# Side-chain replacements in a nanobody against a plasmid stabilization system protein

The target was a plasmid stabilization system protein from Acidicapsa dinghuensis.

Target: MRIRWLRQALRTLDEEATYIAADDKTAARLVVGRILEAVERLSEQPGAGRPGRVPGTRELVVRNTRYILPYRVRGDTIEILRVFHASRRPPKRW

Starting nanobody, numbered sequentially: DVQLVESGGGLVQAGGSLRVSCAASGRTSDIYSMGWFRQAPGKEREFVAAIYLIWDVTYYADSVKGRFTISRDSAKNTVYLQMNSLKPEDTAVYYCAALNGPSMFTPSEDDEDAYWGQGTQVTVSS

Predicted starting complex, target first:
């Protein structure tokens, strides 16, 4: 399936990576790499996430990180909604 | 508004090495990742390797992992694919792609999200 990163998803990817990089740039690159790998696997298995806490979405846990990827399936496209730290409470909508 | 120019393709014997390059020009500020796809005759275009430019995070198809290396120079407008231990199965037209996202994915024909070069032929003889 096709992947589309929404603008907010790109922004939150960059914000989280920048936050980590302030202390450890190697760790930031590792986390970004794990997120990107998780999205690739999701393109092959769009149902791999769990039902999302926000209605109409799913959530993929990114292994070996503290991040989740809320996403939704629209036709043949998976839309990545955010890069979201798992310790935060989700909003009512993304 | 982005132009991609590949170079460095050619004929090489199995077990050999080849380096292809892709120079980007134009409105490059919208590019998040660059990478390489390939297409053999009668086959679908397939992903080879990509690099997410902001963090220099690299990603490879399983079929090339350990043999191919994607890199870029510090000017951030040119990417390279170093191809080692080449096999006849690597014979293809290699396309450079630039993406408006960190996507390293299944080939896309949607022009909104991707810019494509014209391709460079790589032929690996046995």
């Amino acid at each position: 399936m096709r992947i589309r990163w929404l603008r907010q998803a790109l922004r939150t990817l960059d914000e989280e990576a920048t936050y980590i990089a302030a202390d450890d740039k190697t760790a930031a690159r590792l986390v970004v790499g794990r997120i990107l790998e998780a999205v690739e696997r999701l393109s092959e298995q769009p149902g791999a996430g769990r039902p999302g806490r926000v209605p109409g979405t799913r959530e993929l846990v990114v292994r070996n990180t503290r991040y989740i990827l809320p996403y939704r399936v629209r036709g043949d496209t998976i839309e990545i909604l955010r890069v979201f730290h798992a310790s935060r409470r989700p909003p009512k909508r993304w | 508004d982005v132009q991609l120019v590949e170079s460095g393709g050619g004929l090489v014997q199995a077990g050999g090495s080849l380096r292809v390059s892709c120079a980007a020009s134009g409105r490059t500020s919208d590019i998040y990742s660059m990478g390489w796809f390939r297409q053999a005759p009668g086959k679908e275009r397939e992903f080879v390797a990509a690099i997410y430019l902001i963090w220099d995070v690299t990603y490879y198809a399983d079929s090339v992992k350990g043999r191919f290396t994607i890199s870029r120079d510090s000017a951030k407008n040119t990417v390279y694919l170093q191809m080692n231990s080449l096999k006849p199965e690597d014979t293809a037209v290699y396309y450079c792609a630039a993406l408006n996202g960190p996507s390293m994915f299944t080939p896309s024909e949607d022009d909104e999200d991707a810019y494509w070069g014209q391709g460079t032929q790589v032929t690996v003889s046995s």

All structures and changes in binding were computed predictions, and none was checked by experiment.

(1) The first mutant, Tyr52 to Trp with Ile54 to Lys in the binder's CDR2 loop, was predicted to be tolerated, with no clear gain. Trp52 kept the tyrosine's contacts with target Leu13 and Val32 and added Asp14. Where Ile54 had only grazed target Asp14, Lys54 formed a salt bridge to it and a hydrogen bond to Thr18. However, the binder shifted, and its CDR3 loop gained contact with target Leu10 but lost contacts with Met1, Leu36 and Glu40. The starting design remained the reference, the best design so far.

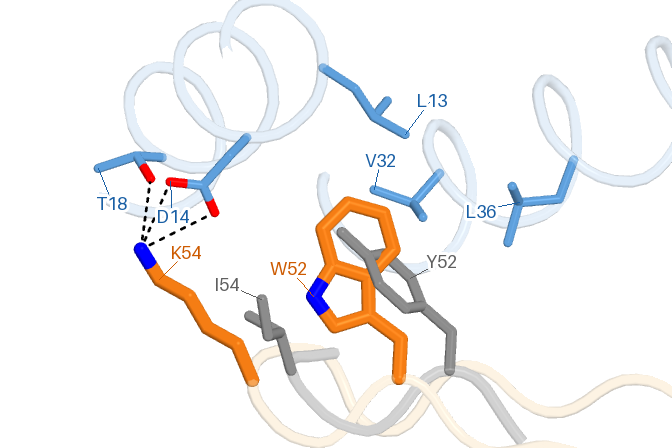
Tyr52 to Trp and Ile54 to Lys (old side chains gray, new orange), with target Leu13, Asp14, Thr18 and Val32 in blue. Throughout, dashed lines are the polar contacts of just the one model drawn; the text goes by what most predictions agree on, which may be fewer bonds.

(2) Val57 to Gln in CDR2 with Thr106 to Ile in CDR3 was computed to be unfavorable. Val57 had rested against target Arg29 and Val32, and Thr106 had hydrogen-bonded to the backbone of target Met1. The mutant could not be placed reliably on the target, so its contacts and the share of each replacement were unknown.

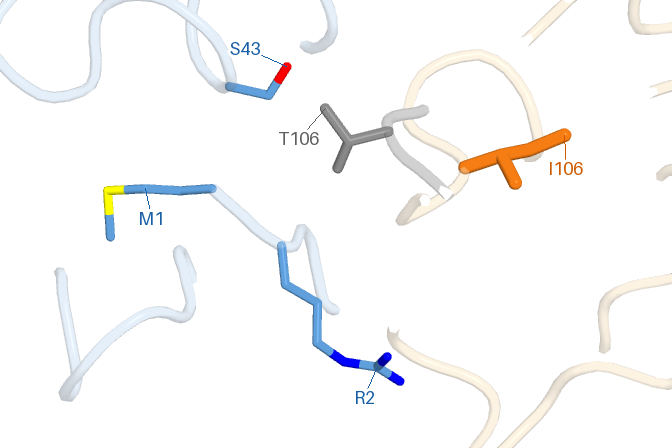
Thr106 to Ile, overlaid on the reference pose, with target Met1, Arg2 and Ser43.

(3) Predicted binding was weaker with Met104 to Asp in CDR3. The methionine had made no persistent target contact, and no dependable binding mode emerged for the mutant, so contacts did not explain the result.

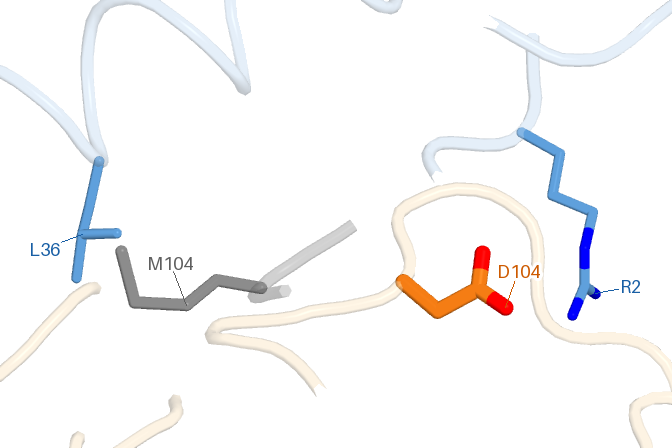
Met104 to Asp, overlaid on the reference pose, with target Arg2 and Leu36.

(4) Asp110 to Pro in CDR3 came out about level in the prediction. Neither residue engaged the target steadily. Contacts from binder Tyr32, Phe105 and Thr106 to target Leu10, Glu40 and Met1, respectively, disappeared at no evident cost. The replacement was not kept.

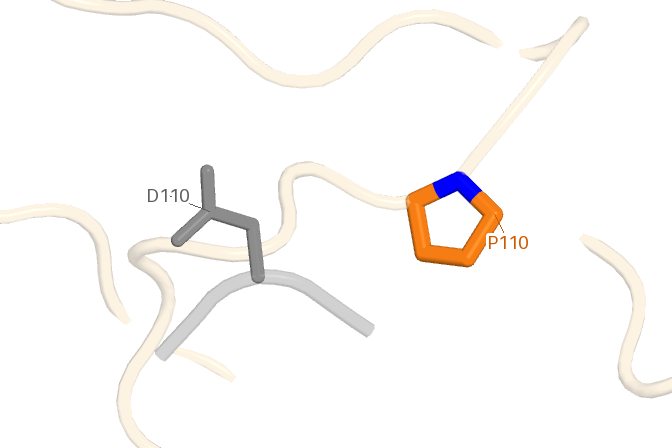
Asp110 to Pro, with the reference overlaid on the mutant's pose and no target residue nearby.

(5) Pro107 to Val in CDR3 was predicted to be advantageous, and this mutant became the reference. Neither side chain had a lasting target contact. Elsewhere, binder Ser103 gained a hydrogen bond to target Trp5, while binder Tyr59 parted from target Glu40 and binder Thr106 lost its bond to target Met1. Removing proline's backbone constraint may have let the loop settle differently.

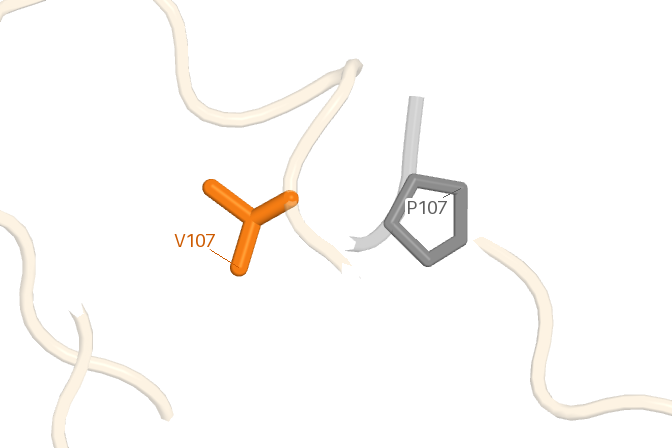
Pro107 to Val, with no target residue close enough to show.

(6) With Ile54 to Arg in CDR2, predicted binding was stronger. Isoleucine had scarcely reached target Asp14, whereas arginine lay against it, formed a salt bridge with it and hydrogen-bonded to target Thr18. A long, positive side chain probably suited this acidic spot better than a hydrocarbon one. Arg54 joined Val107 in the reference.

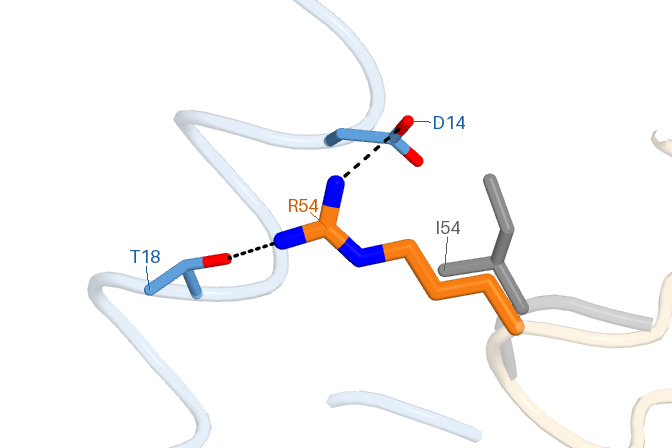
Ile54 to Arg, with target Asp14 and Thr18.

(7) The mutant combining Arg54 to Tyr in CDR2 with Asp111 to Ser in CDR3 was inferior by the score. Tyr54 still touched target Asp14 but lacked the salt bridge and the bond to Thr18, and Ser111 gave up the aspartate's salt bridge to target Arg2. Losing both charge pairs probably outweighed a new contact between binder Thr106 and target Ile3, although their separate costs were unresolved.

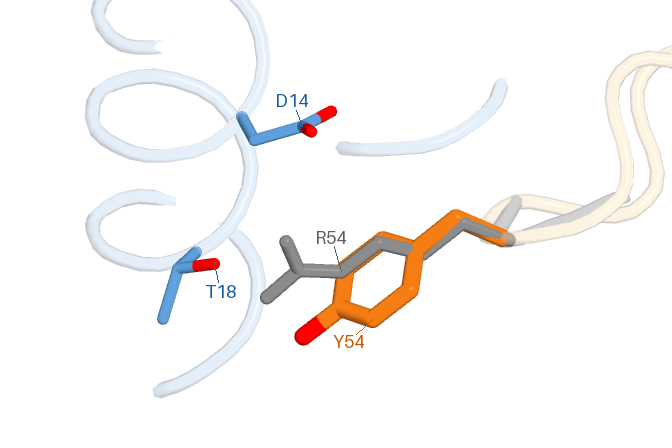
Arg54 to Tyr, with target Asp14 and Thr18.

(8) Asp113 to Glu in CDR3 left predicted binding essentially unchanged and was not carried forward. The aspartate had no steady partner, while the longer glutamate reached target Arg4 in a salt bridge. Such a pair may barely repay the cost of shedding water and ordering flexible side chains.

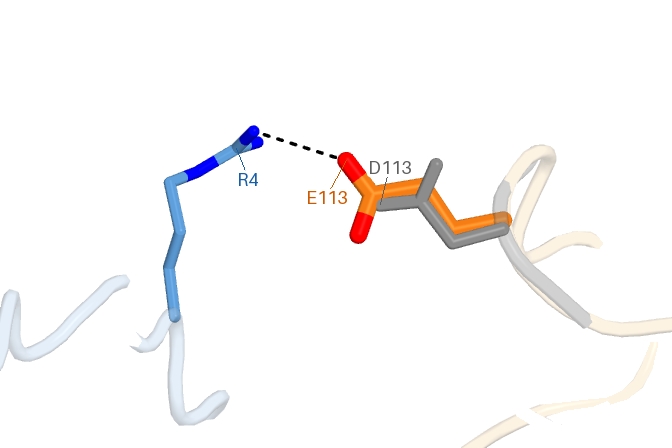
Asp113 to Glu, with target Arg4.

(9) Tyr52 to Asn in CDR2 was predicted to be damaging. In the reference, tyrosine covered target Leu13, Val32 and Leu36 and hydrogen-bonded to Asp14, but asparagine only brushed Val32 and Leu36. Binder Tyr32 gained a bond to target Asp14, and binder Arg54 lost its bond to target Thr18. The small, polar side chain apparently left a hydrophobic patch underfilled.

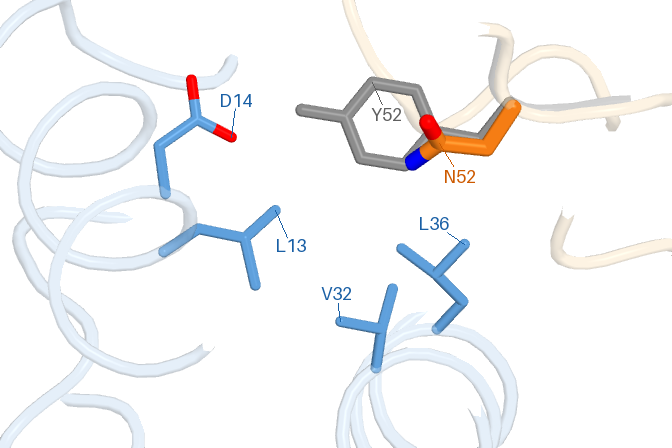
Tyr52 to Asn, with target Leu13, Asp14, Val32 and Leu36.

(10) Tyr32 to His in CDR1 with Thr58 to Pro in CDR2 came out ahead in the prediction, and both entered the reference. His32 only skimmed target Leu10, against which tyrosine had packed. Pro58 lightly touched target Arg29, where threonine had no stable contact, and binder Arg54 lost its hydrogen bond to target Thr18. These changes did not account for the gain, which could not be assigned to either replacement.

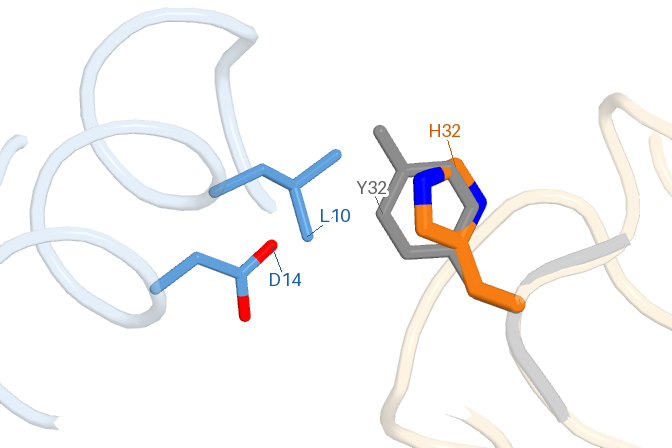
Tyr32 to His, with target Leu10 and Asp14.

(11) Predicted binding was weaker for Ser29 to Phe in CDR1 with Phe105 to Leu in CDR3. Binder position 29 had no steady target contact in either form. Phe105 had spanned target Val39 and Glu40, whereas leucine held only Glu40. This loss was a plausible cause, despite a new contact between binder Thr106 and target Arg2, but the mutant did not isolate it.

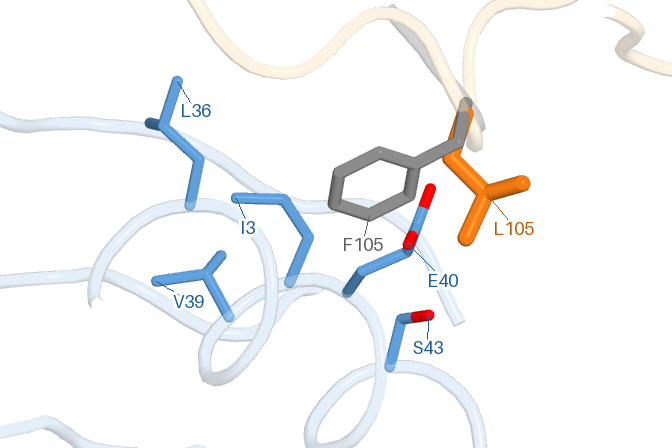
Phe105 to Leu, with target Ile3, Leu36, Val39 and Glu40.

(12) Together, Trp55 to Glu in CDR2 and Phe105 to Arg in CDR3 were computed to be unfavorable. Glu55 retained target Ala17, Ala21 and a backbone hydrogen bond with Arg29, but lost the tryptophan's bond to Asp14 and its packing against Thr18 and Val32. Arg105 traded target Val39 for a salt bridge with Glu40. Binder Tyr52 and Thr106 also lost contacts, though Pro102 reached target Leu13. Charged groups seemed a poor substitute for one or both aromatic side chains.

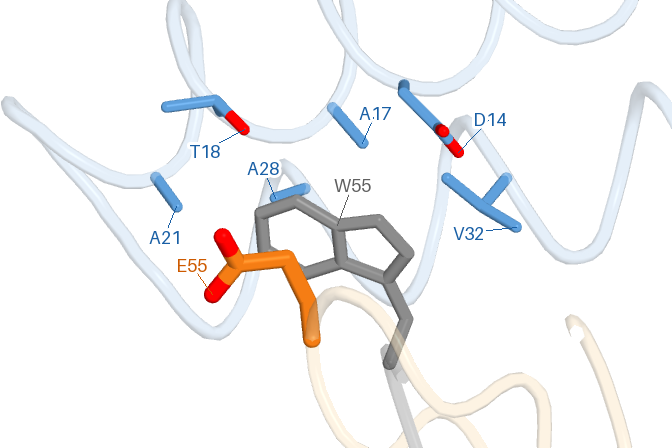
Trp55 to Glu, with target Asp14, Ala17, Thr18, Ala21 and Val32.

(13) On its own, Phe105 to Leu came out behind in the prediction. Leucine again kept target Glu40 and lost Val39, with no contact changes elsewhere. Hydrophobicity alone therefore appeared insufficient, and the reach of the phenyl ring probably mattered.

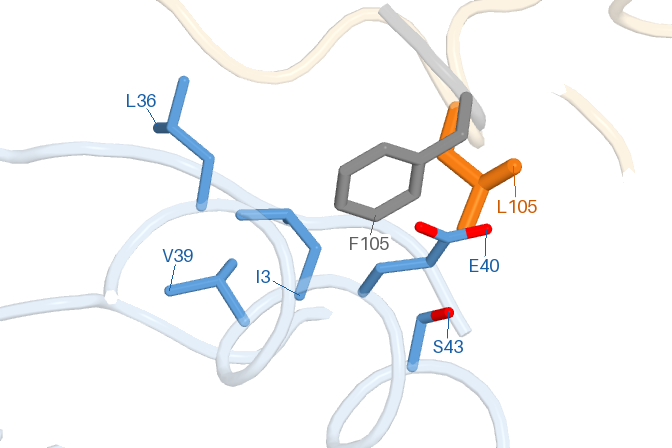
Phe105 to Leu, with target Leu36, Val39, Glu40 and Ser43.

(14) Arg54 to Tyr with Phe105 to Lys was predicted to be damaging. Tyr54 hardly touched target Asp14 and made no salt bridge. Lys105 stayed against target Glu40 and paired with Glu44 but lost Val39, and binder Thr106 left target Met1. As in mutant 12, a new salt bridge from position 105 apparently failed to offset the combined losses.

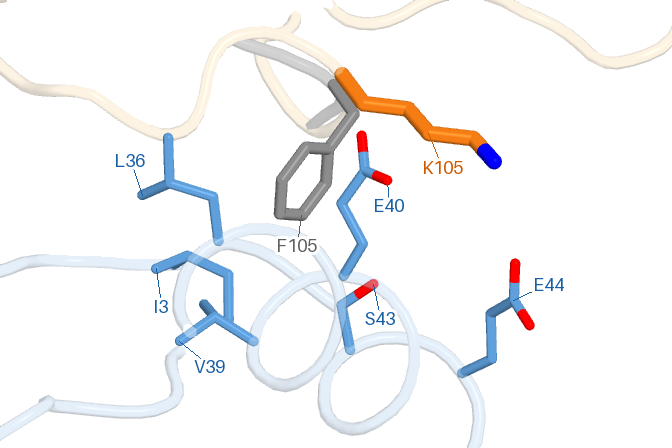
Phe105 to Lys, with target Val39, Glu40 and Glu44.

(15) For Thr106 to Ile with Ser108 to Tyr, both in CDR3, predicted binding was far weaker. Thr106 had contacted target Met1 and hydrogen-bonded to the backbone of Ile3; isoleucine, lacking a hydroxyl, merely lay against Ile3. Tyr108 pressed on target Arg2, which serine had only grazed. Although binder Val57 and Phe105 gained contacts, binder Pro102 lost target Leu10 and Leu36, binder Ser103 lost target Ile3, and binder Asp62 approached the like-charged target Glu44. The added bulk, the missing bond or both may have unseated the loop.

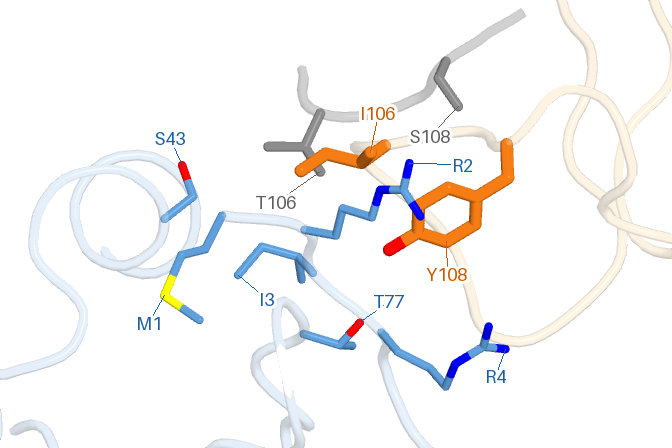
Thr106 to Ile and Ser108 to Tyr, with target Met1, Arg2, Ile3 and Arg4.

(16) Thr106 to Ser was predicted to be tolerated, without displacing the reference. Serine preserved the hydrogen bond to the backbone of target Ile3, while its packing moved from Met1 to Arg2 and Ile3. This suggested that the hydroxyl mattered more than threonine's methyl group.

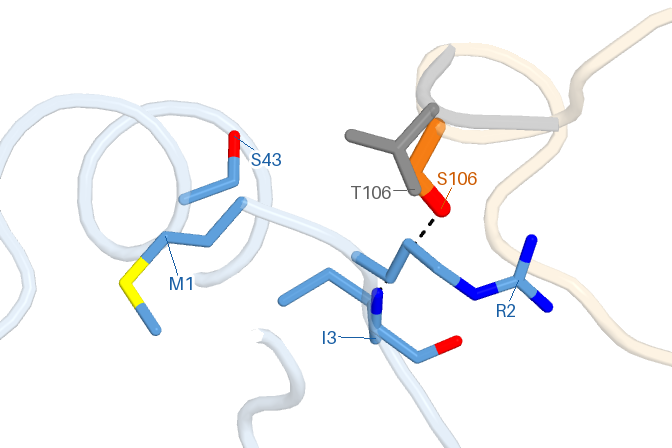
Thr106 to Ser, with target Met1, Arg2 and Ile3.

(17) Arg54 to Lys was about equal by the score, and arginine was retained. Both side chains lay against target Asp14 and formed a salt bridge with it, pointing to positive charge as the useful property. In mutant 1, Trp52 may thus have masked a benefit from Lys54, although the background differed.

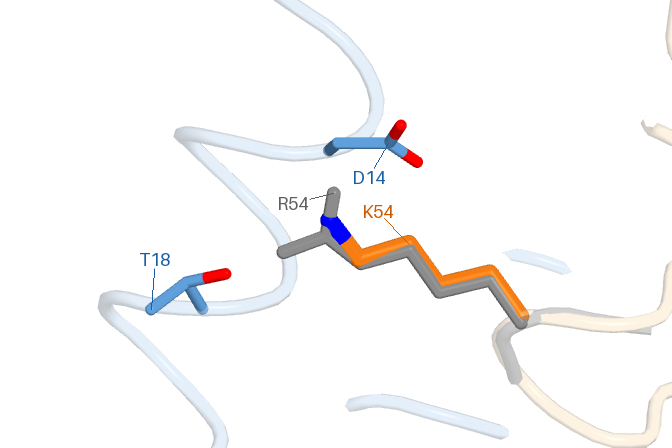
Arg54 to Lys, with target Asp14 and Thr18.

The best design overall was mutant 10, which carried Tyr32 to His, Ile54 to Arg, Thr58 to Pro and Pro107 to Val. Its predicted binding was far stronger than that of the starting design, and its interface was modelled with confidence.

Final nanobody: DVQLVESGGGLVQAGGSLRVSCAASGRTSDIHSMGWFRQAPGKEREFVAAIYLRWDVPYYADSVKGRFTISRDSAKNTVYLQMNSLKPEDTAVYYCAALNGPSMFTVSEDDEDAYWGQGTQVTVSS

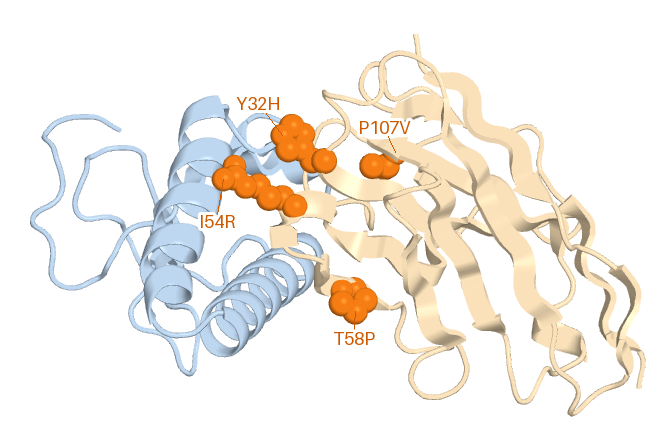
The final complex, with the target pale blue, the binder pale orange and the side chains that differ from the start as orange spheres.

The predictions favored an interface carried by CDR2 and CDR3. In CDR2, they favored a large aromatic residue at position 52 over target Leu13 and Val32, and Arg or Lys at 54 beside target Asp14. Binder Trp55, replaced only as part of a pair, covered target Ala17, Thr18, Ala21 and Val32, with binder Val57 and Tyr59 extending the packing. In CDR3, they favored Phe105 reaching target Val39 and a small hydroxyl residue at 106 bonding to the target backbone. Binder Pro102 and Ser103 engaged target Trp5, and binder Asp111 paired with target Arg2. Val107 and the His32/Pro58 combination were favored in the binder despite little direct contact.

The predictions argued against Asn52, Asp104 and Leu105 individually. Tyr54, Ile106 and charged residues at 55 or 105 were disfavored in the combinations tried, and adding a salt bridge was not in itself enough to strengthen predicted binding.